# Designing an antibody Fv against Dyadobacter acyl carrier protein

Target (residues unprefixed): MEVESDMKQILISRFQIAKDVITSEAEFKKDLGLDSLDVMELVIELENVFNIHIADEDAASILTFGDAVTCVQAGIRP

Starting Fv (heavy chain H:, light chain L:, each numbered sequentially): VH: QVQLVESGAEVKKPGSSVKVSCKASGGSFSSQAISWVRQAPGQGPEWMGGIVPILDKAKYAPKFQGRVTITADDFAGTVYMELSSLRSEDTAMYYCAKNGDEGRPRGFAVWGKGTTVTVSS VL: QSVLTQPPSVSAAPGQKVTISCSGSSSNIGGSGVSWYQQLPGTAPKLLIYDDNKRPSGIPDRFSGSKSGTSATLGITGLQTGDEADYYCGTGQSILDGNVVFGGGTKLTVL

Predicted structure:
Amino acid sequence: MEVESDMKQILISRFQIAKDVITSEAEFKKDLGLDSLDVMELVIELENVFNIHIADEDAASILTFGDAVTCVQAGIRP
Amino acid sequence: QVQLVESGAEVKKPGSSVKVSCKASGGSFSSQAISWVRQAPGQGPEWMGGIVPILDKAKYAPKFQGRVTITADDFAGTVYMELSSLRSEDTAMYYCAKNGDEGRPRGFAVWGKGTTVTVSS
Amino acid sequence: QSVLTQPPSVSAAPGQKVTISCSGSSSNIGGSGVSWYQQLPGTAPKLLIYDDNKRPSGIPDRFSGSKSGTSATLGITGLQTGDEADYYCGTGQSILDGNVVFGGGTKLTVL
């Protein structure tokens, strides 16, 4: 499954984030420069691209890129 | 709500190629996951492949691997499907289709009206 | 040569109930959500059911879906003459998997 690499490509393409700073521990707000609206839009993009639904409480728990990858993987394999 | 419109009907000879377009409007094009589905007369639908434009990533059903190419043009908001080495059994209605927004519904909720490709000598 | 197997036809009288079966395998029905489509003559398929048993907005609750193992069932109650159509099952969570498959269809006759 190419979920992590596809998610990196979304961040690079949509938010022009350098590939080398997108680590599992990178925080969207603190390290990747996204604000709260950007994170909400990312969640929607992930839902569309991966054909999954992310519940509001799960979305609220996403802090790092690794958190998001885990969330998407769980949505694919419910 | 995203709307999908396919290009007009085509009549082709065996051995040639056809390229059908699907214009998507009413939403963010790059985040769509758009499929091509065909249906021969009296048959069930048959998934050919699809593309996710933001990823520039296409996937193909094994049956069509090597004969079908699916691409996207972000400026035109359009997805293309090209089927090569046409045979009479490729005569069918060709649809573009997508899932619902935000992962719901997780079925093909949006369909174009379809376009006929006829392969005859 | 459909990957998913459906009976070729079913029939019932107006007001009655009908079920349409869809048989597959662990690689499709057993591993991903099942969808159902209605196709009226000369039209594109219309999504009736997704994720085994959920209805999109605008689909009446007389349409229902269920799944057991590698088999799925569409139920239609209160049959109307307008329900006379072809019905298809399908599976596949995401085109990124590349495993999107459909049934060969069932013709429903209401009489």

All structures and binding effects described here were computed, not measured.

## Mutant 1: H:E102R

With H:E102R, the Fv was predicted to bind better. In CDR-H3, the glutamate had rested against target I44 and E47, placing like charges together. Arginine kept that packing and the backbone hydrogen bond to N48 while forming a salt bridge with E47. Exchanging repulsion for attraction probably explained the gain, and this mutant became the template.

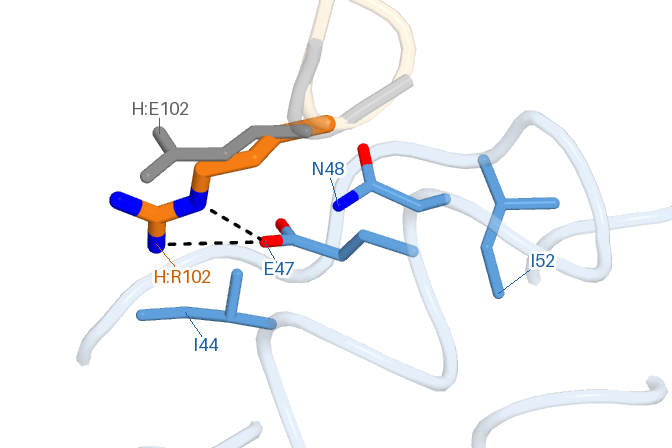
H:E102R near target I44, E47 and N48, with the old side chain gray, the new one orange and target residues blue. Here and below, any dashes link polar atoms that lie close in one sampled model; the text goes by what most predictions agree on, which may be fewer bonds.

## Mutant 2: H:G103N

H:G103N greatly reduced predicted binding. The CDR-H3 glycine had made a backbone-to-backbone hydrogen bond with target I52. Asparagine instead touched N51 and I52 and bonded to their backbones. These contacts did not explain the loss, though the loop may have needed glycine's flexibility. The template was retained.

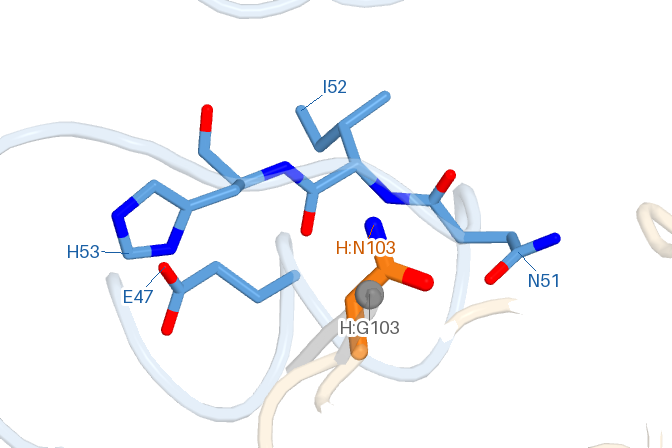
H:G103N beside target N51 and I52.

## Mutant 3: H:S30N, H:I54A, H:R106D, L:L96G

Combining H:S30N, H:I54A, H:R106D and L:L96G gave a mutant predicted to bind far worse. H:N30 lacked the serine's hydrogen bond to target R14, and H:D106 kept only a backbone bond to N51. Shortening H:I54 and L:L96 removed their packing against I10 and R14, and against F50, respectively. Lost nonpolar contact plausibly contributed, and new contacts from H:S31 and H:Q32 did not compensate. None was kept.

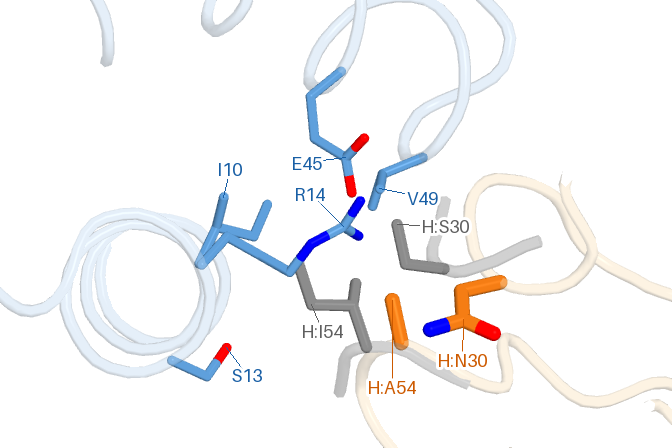
H:I54A and H:S30N near target I10, R14 and E45.

## Mutant 4: H:I54F, H:K57S, H:N99G, H:R102E

Predicted binding fell sharply with H:I54F, H:K57S, H:N99G and H:R102E. No reliable binding geometry emerged. The replacements enlarged the residue against target I10 and removed the side chains that paired with E2 and D6 (H:K57), N51 (H:N99) and E47 (H:R102). Their effects could not be separated, and the template stood.

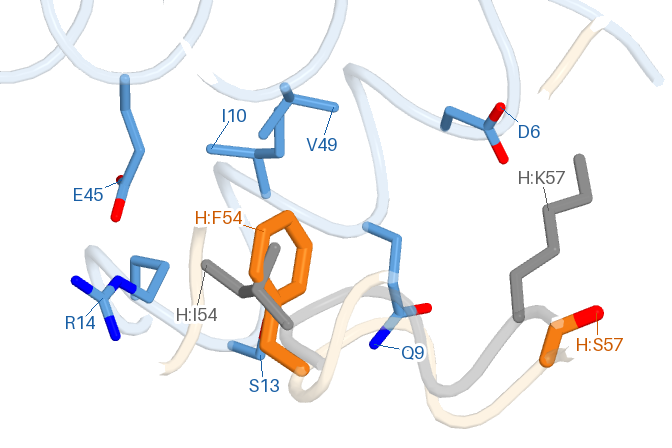
H:I54F and H:K57S near target D6, I10 and R14.

## Mutant 5: H:I54Q, H:G100S, H:D101S, H:G103Y

The mutant carrying H:I54Q, H:G100S, H:D101S and H:G103Y was predicted to bind much worse. Its placement on the target was uncertain. H:G100 and H:D101 had made little or no contact, so the polar glutamine near target I10 and the bulky tyrosine near I52 were likelier causes. The set was discarded.

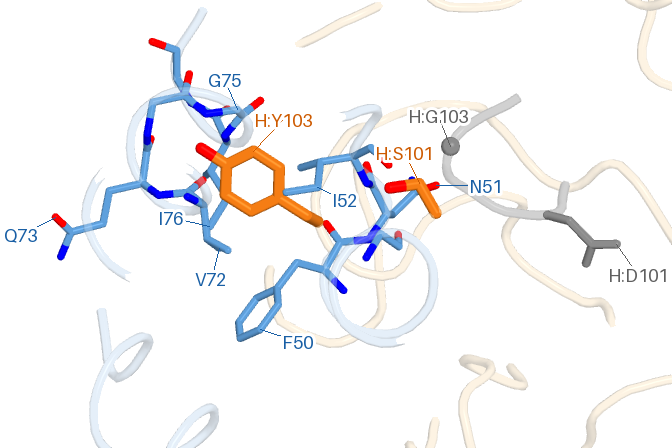
H:G103Y and H:D101S, overlaid on the template's pose, near target F50, N51 and I52.

## Mutant 6: H:R106N

H:R106N improved predicted binding. The CDR-H3 arginine had lain against target N51 and hydrogen-bonded to it through the binder backbone. Asparagine preserved only that bond, suggesting that the long, charged side chain was dispensable. The contacts alone did not account for the gain. This mutant became the template.

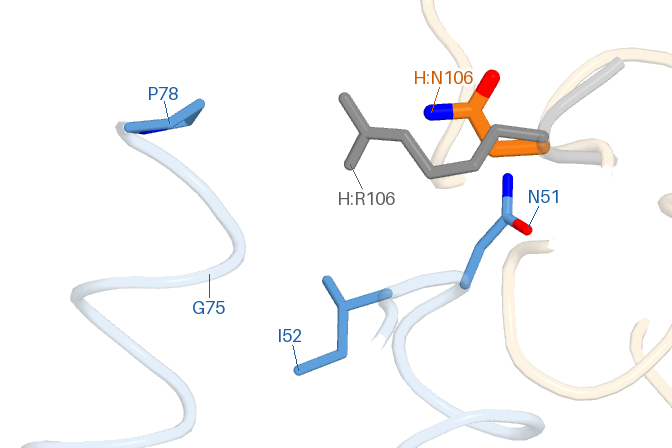
H:R106N near target N51 and I52.

## Mutant 7: H:I54H, H:R102Q, H:N106R, L:S94H

Together, H:I54H, H:R102Q, H:N106R and L:S94H markedly reduced predicted binding. The Fv shifted on the target. H:H54 left I10 and only grazed R14, while H:Q102 made no lasting contact. H:R106 now met G33, D35 and D38, and L:H94 lay against A60. These new contacts apparently could not replace the original ones, so the template was kept.

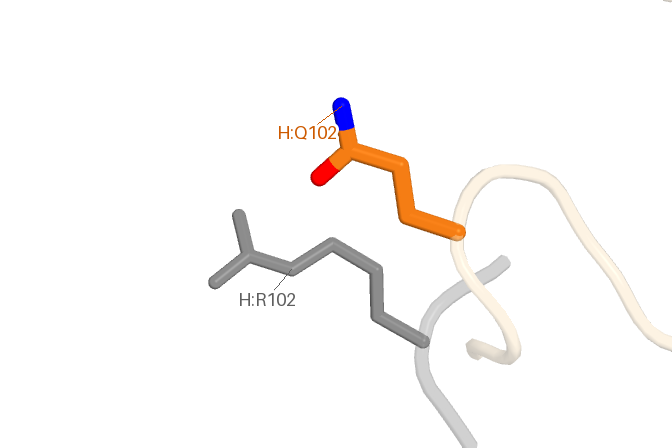
H:R102Q, with the template overlaid on the new pose and no target residue near enough to draw.

## Mutant 8: H:S30E, H:K57Y, H:N99H, H:D101Y

After H:S30E, H:K57Y, H:N99H and H:D101Y, the Fv was predicted to bind far worse. No dependable complex was modelled. Tyrosine could not reproduce the salt bridges from H:K57 to target E2 and D6, and histidine may have fitted poorly against N51. No replacement could be singled out, and all were dropped.

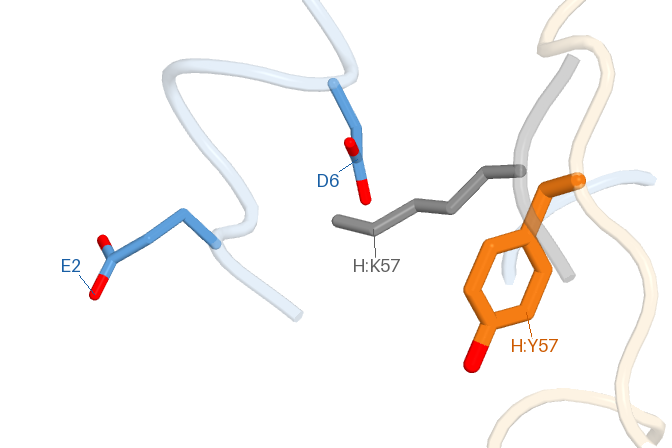
H:K57Y near target E2 and D6.

## Mutant 9: H:G103N

On the updated template, H:G103N again caused a large drop in predicted binding. Glycine had lightly touched target E47, N51, I52 and H53, whereas asparagine held no stable contact. Neighbouring H:R102 lost its bond to N48, and H:R104 let go of H53. A side chain here seemed to disturb the surrounding loop, so glycine stayed.

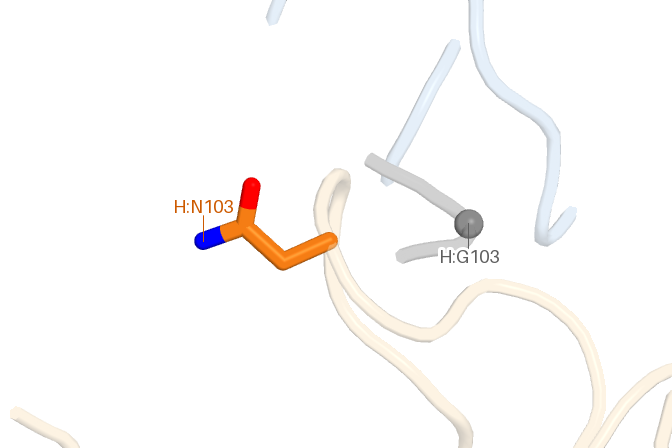
H:G103N, with the template overlaid on the new pose and no target residue within drawing range.

## Mutant 10: H:R102Y

The H:R102Y mutant was predicted to bind worse. Tyrosine still covered target I44 and kept the backbone bond to N48, but gave up the packing and salt bridge with E47. H:K57 also lost its pairing with E2. A neutral ring evidently supplied only part of what arginine offered, and arginine was retained.

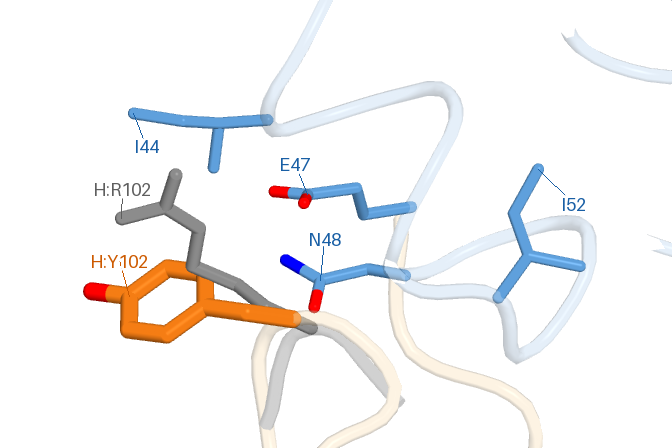
H:R102Y beside target I44, E47 and N48.

## Mutant 11: H:P105S

Predicted binding was greatly reduced by H:P105S. Proline had only brushed target N51, and serine gained a backbone hydrogen bond to it. However, H:R104 lost its bond to H53, H:N106 its bond to N51, and H:K57 its salt bridge with E2. Proline's rigid ring probably held CDR-H3 in shape, and it remained in the template.

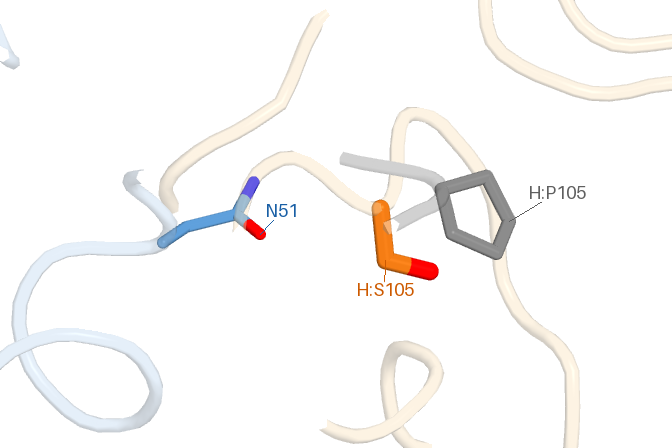
H:P105S beside target N51.

## Mutant 12: H:V52L, H:N99Q, H:R102E, L:S94I

With H:V52L, H:N99Q, H:R102E and L:S94I, predicted binding was much reduced. The Fv had no well-defined position on the target. Side chains had grown next to V49, F50 and N51, and a negative charge had returned to the position that faced E47. Crowding or repulsion could have been responsible. The template was unchanged.

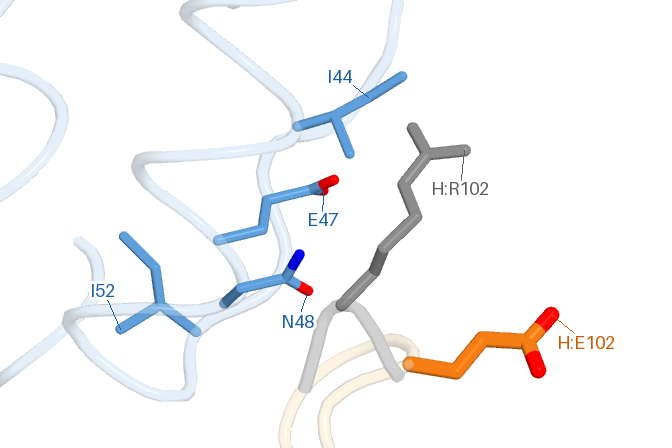
H:R102E near target I44, E47 and N48.

## Mutant 13: H:P53L, H:I54L, L:S32N, L:G92F

The combination of H:P53L, H:I54L, L:S32N and L:G92F was predicted to bind better. In CDR-H2, H:I54 had packed against target I10, while leucine also reached E45 and V49. H:L53 and L:N32, like their predecessors, made no sustained contact, and L:F92 just grazed N51. Elsewhere, H:N99 hydrogen-bonded to N51, and L:Q93 bonded to the F50 backbone and touched I76. Broader packing may have helped, but no replacement was tested alone. All four entered the template.

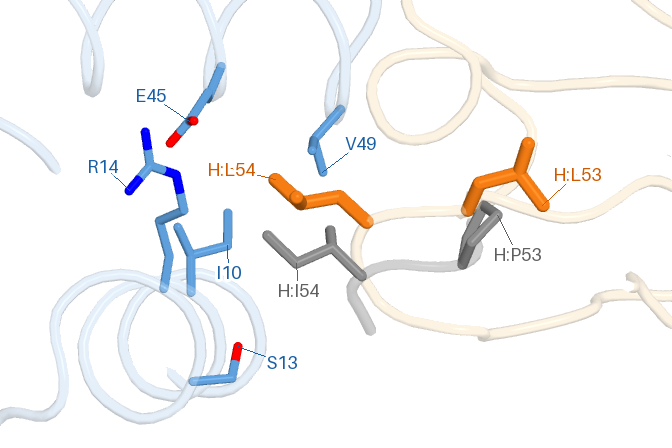
H:I54L and H:P53L near target I10, E45 and V49.

## Mutant 14: H:L55M, H:R102S, H:G103Y, L:F92L

Introducing H:L55M, H:R102S, H:G103Y and L:F92L left the Fv predicted to bind far worse. Its modelled position was unreliable. The set altered the leucine against target D6 and Q9, removed the charge facing E47 and replaced the sensitive glycine. Any of these could have contributed, and nothing was carried forward.

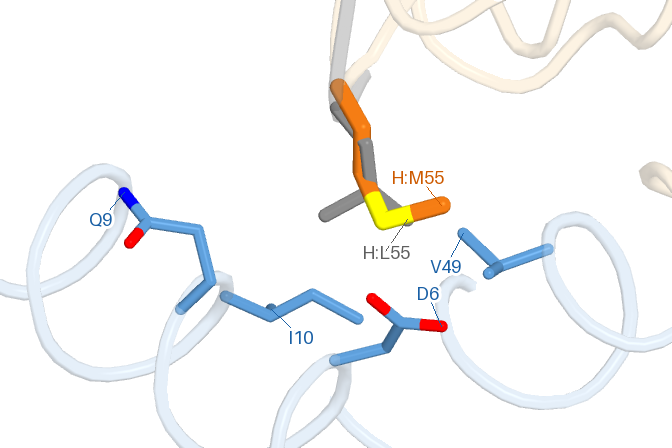
H:L55M, overlaid on the template's pose, near target D6, Q9 and I10.

## Mutant 15: H:R102E

Alone, H:R102E sharply reduced predicted binding. Arginine's salt bridge and packing disappeared, and glutamate only skimmed target E47 and N48. H:L54 also lost its packing with V49, H:N99 its packing with N51, and H:R104 its bond to H53. Charge repulsion appeared to loosen the wider interface. The template kept arginine.

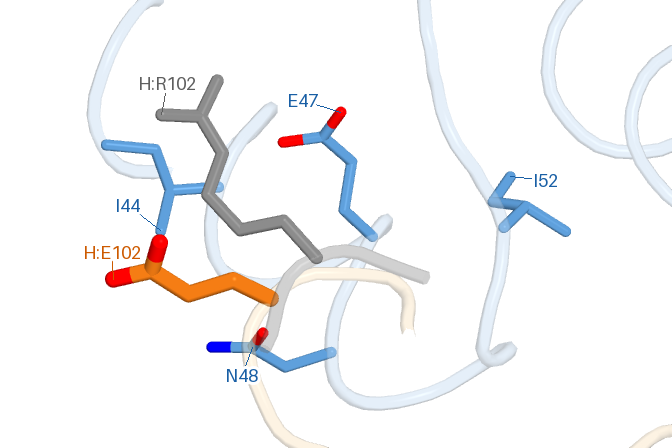
H:R102E near target I44, E47 and N48.

## Mutant 16: H:L55H

H:L55H was predicted to bind much worse. Leucine in CDR-H2 had rested against D6 and Q9 on a target helix, whereas histidine yielded no trustworthy complex. A flat, polar ring may have fitted this surface less well than a branched aliphatic side chain. Leucine was retained.

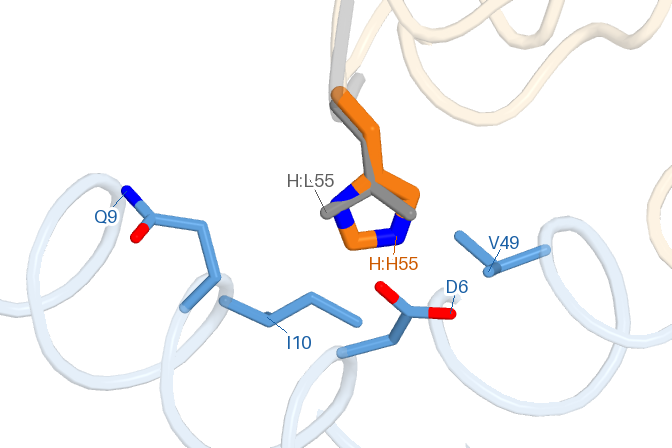
H:L55H, overlaid on the template's pose, near target D6, Q9 and I10.

## The final design

Mutant 13 was best overall, carrying H:P53L, H:I54L, H:E102R, H:R106N, L:S32N and L:G92F. It was predicted to bind far better than the starting Fv, with a confidently modelled interface.

Final sequence: VH: QVQLVESGAEVKKPGSSVKVSCKASGGSFSSQAISWVRQAPGQGPEWMGGIVLLLDKAKYAPKFQGRVTITADDFAGTVYMELSSLRSEDTAMYYCAKNGDRGRPNGFAVWGKGTTVTVSS VL: QSVLTQPPSVSAAPGQKVTISCSGSSSNIGGNGVSWYQQLPGTAPKLLIYDDNKRPSGIPDRFSGSKSGTSATLGITGLQTGDEADYYCGTFQSILDGNVVFGGGTKLTVL

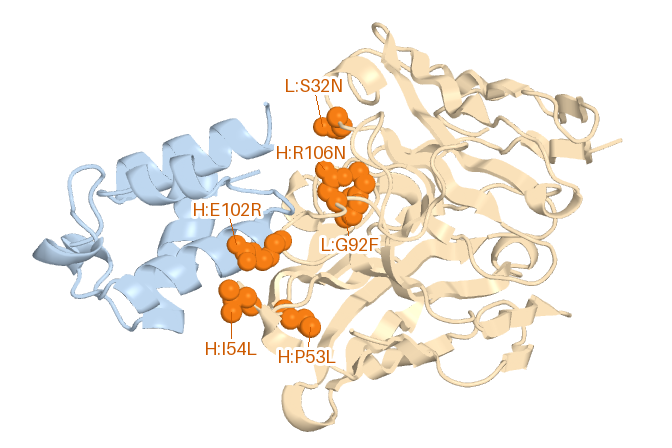
The final complex, with the target pale blue, the binder pale orange and side chains that differ from the start as orange spheres.

## What the target wants

The predictions favored a long, positive side chain at H:102, covering target I44 and pairing with E47. Glycine at H:103 and proline at H:105 appeared to support the loop that placed H:R104 against H53. Target N51 was met by H:N99 and by the backbones of H:N106 and L:Q93, with asparagine preferred over arginine at H:106.

In CDR-H2, the best model used aliphatic H:V52, H:L54 and H:L55 against target V49, I10, Q9 and D6, with positive H:K57 pairing with D6. In CDR-L3, L:L96 covered M1 and F50. Of these, only H:L55 was tested by a single replacement.

The predictions argued against a negative charge or tyrosine facing E47, a side chain at H:103, serine at H:105 and histidine at H:55. New local hydrogen bonds were not enough to improve predicted binding, so each replacement is best judged by its effect on the whole interface.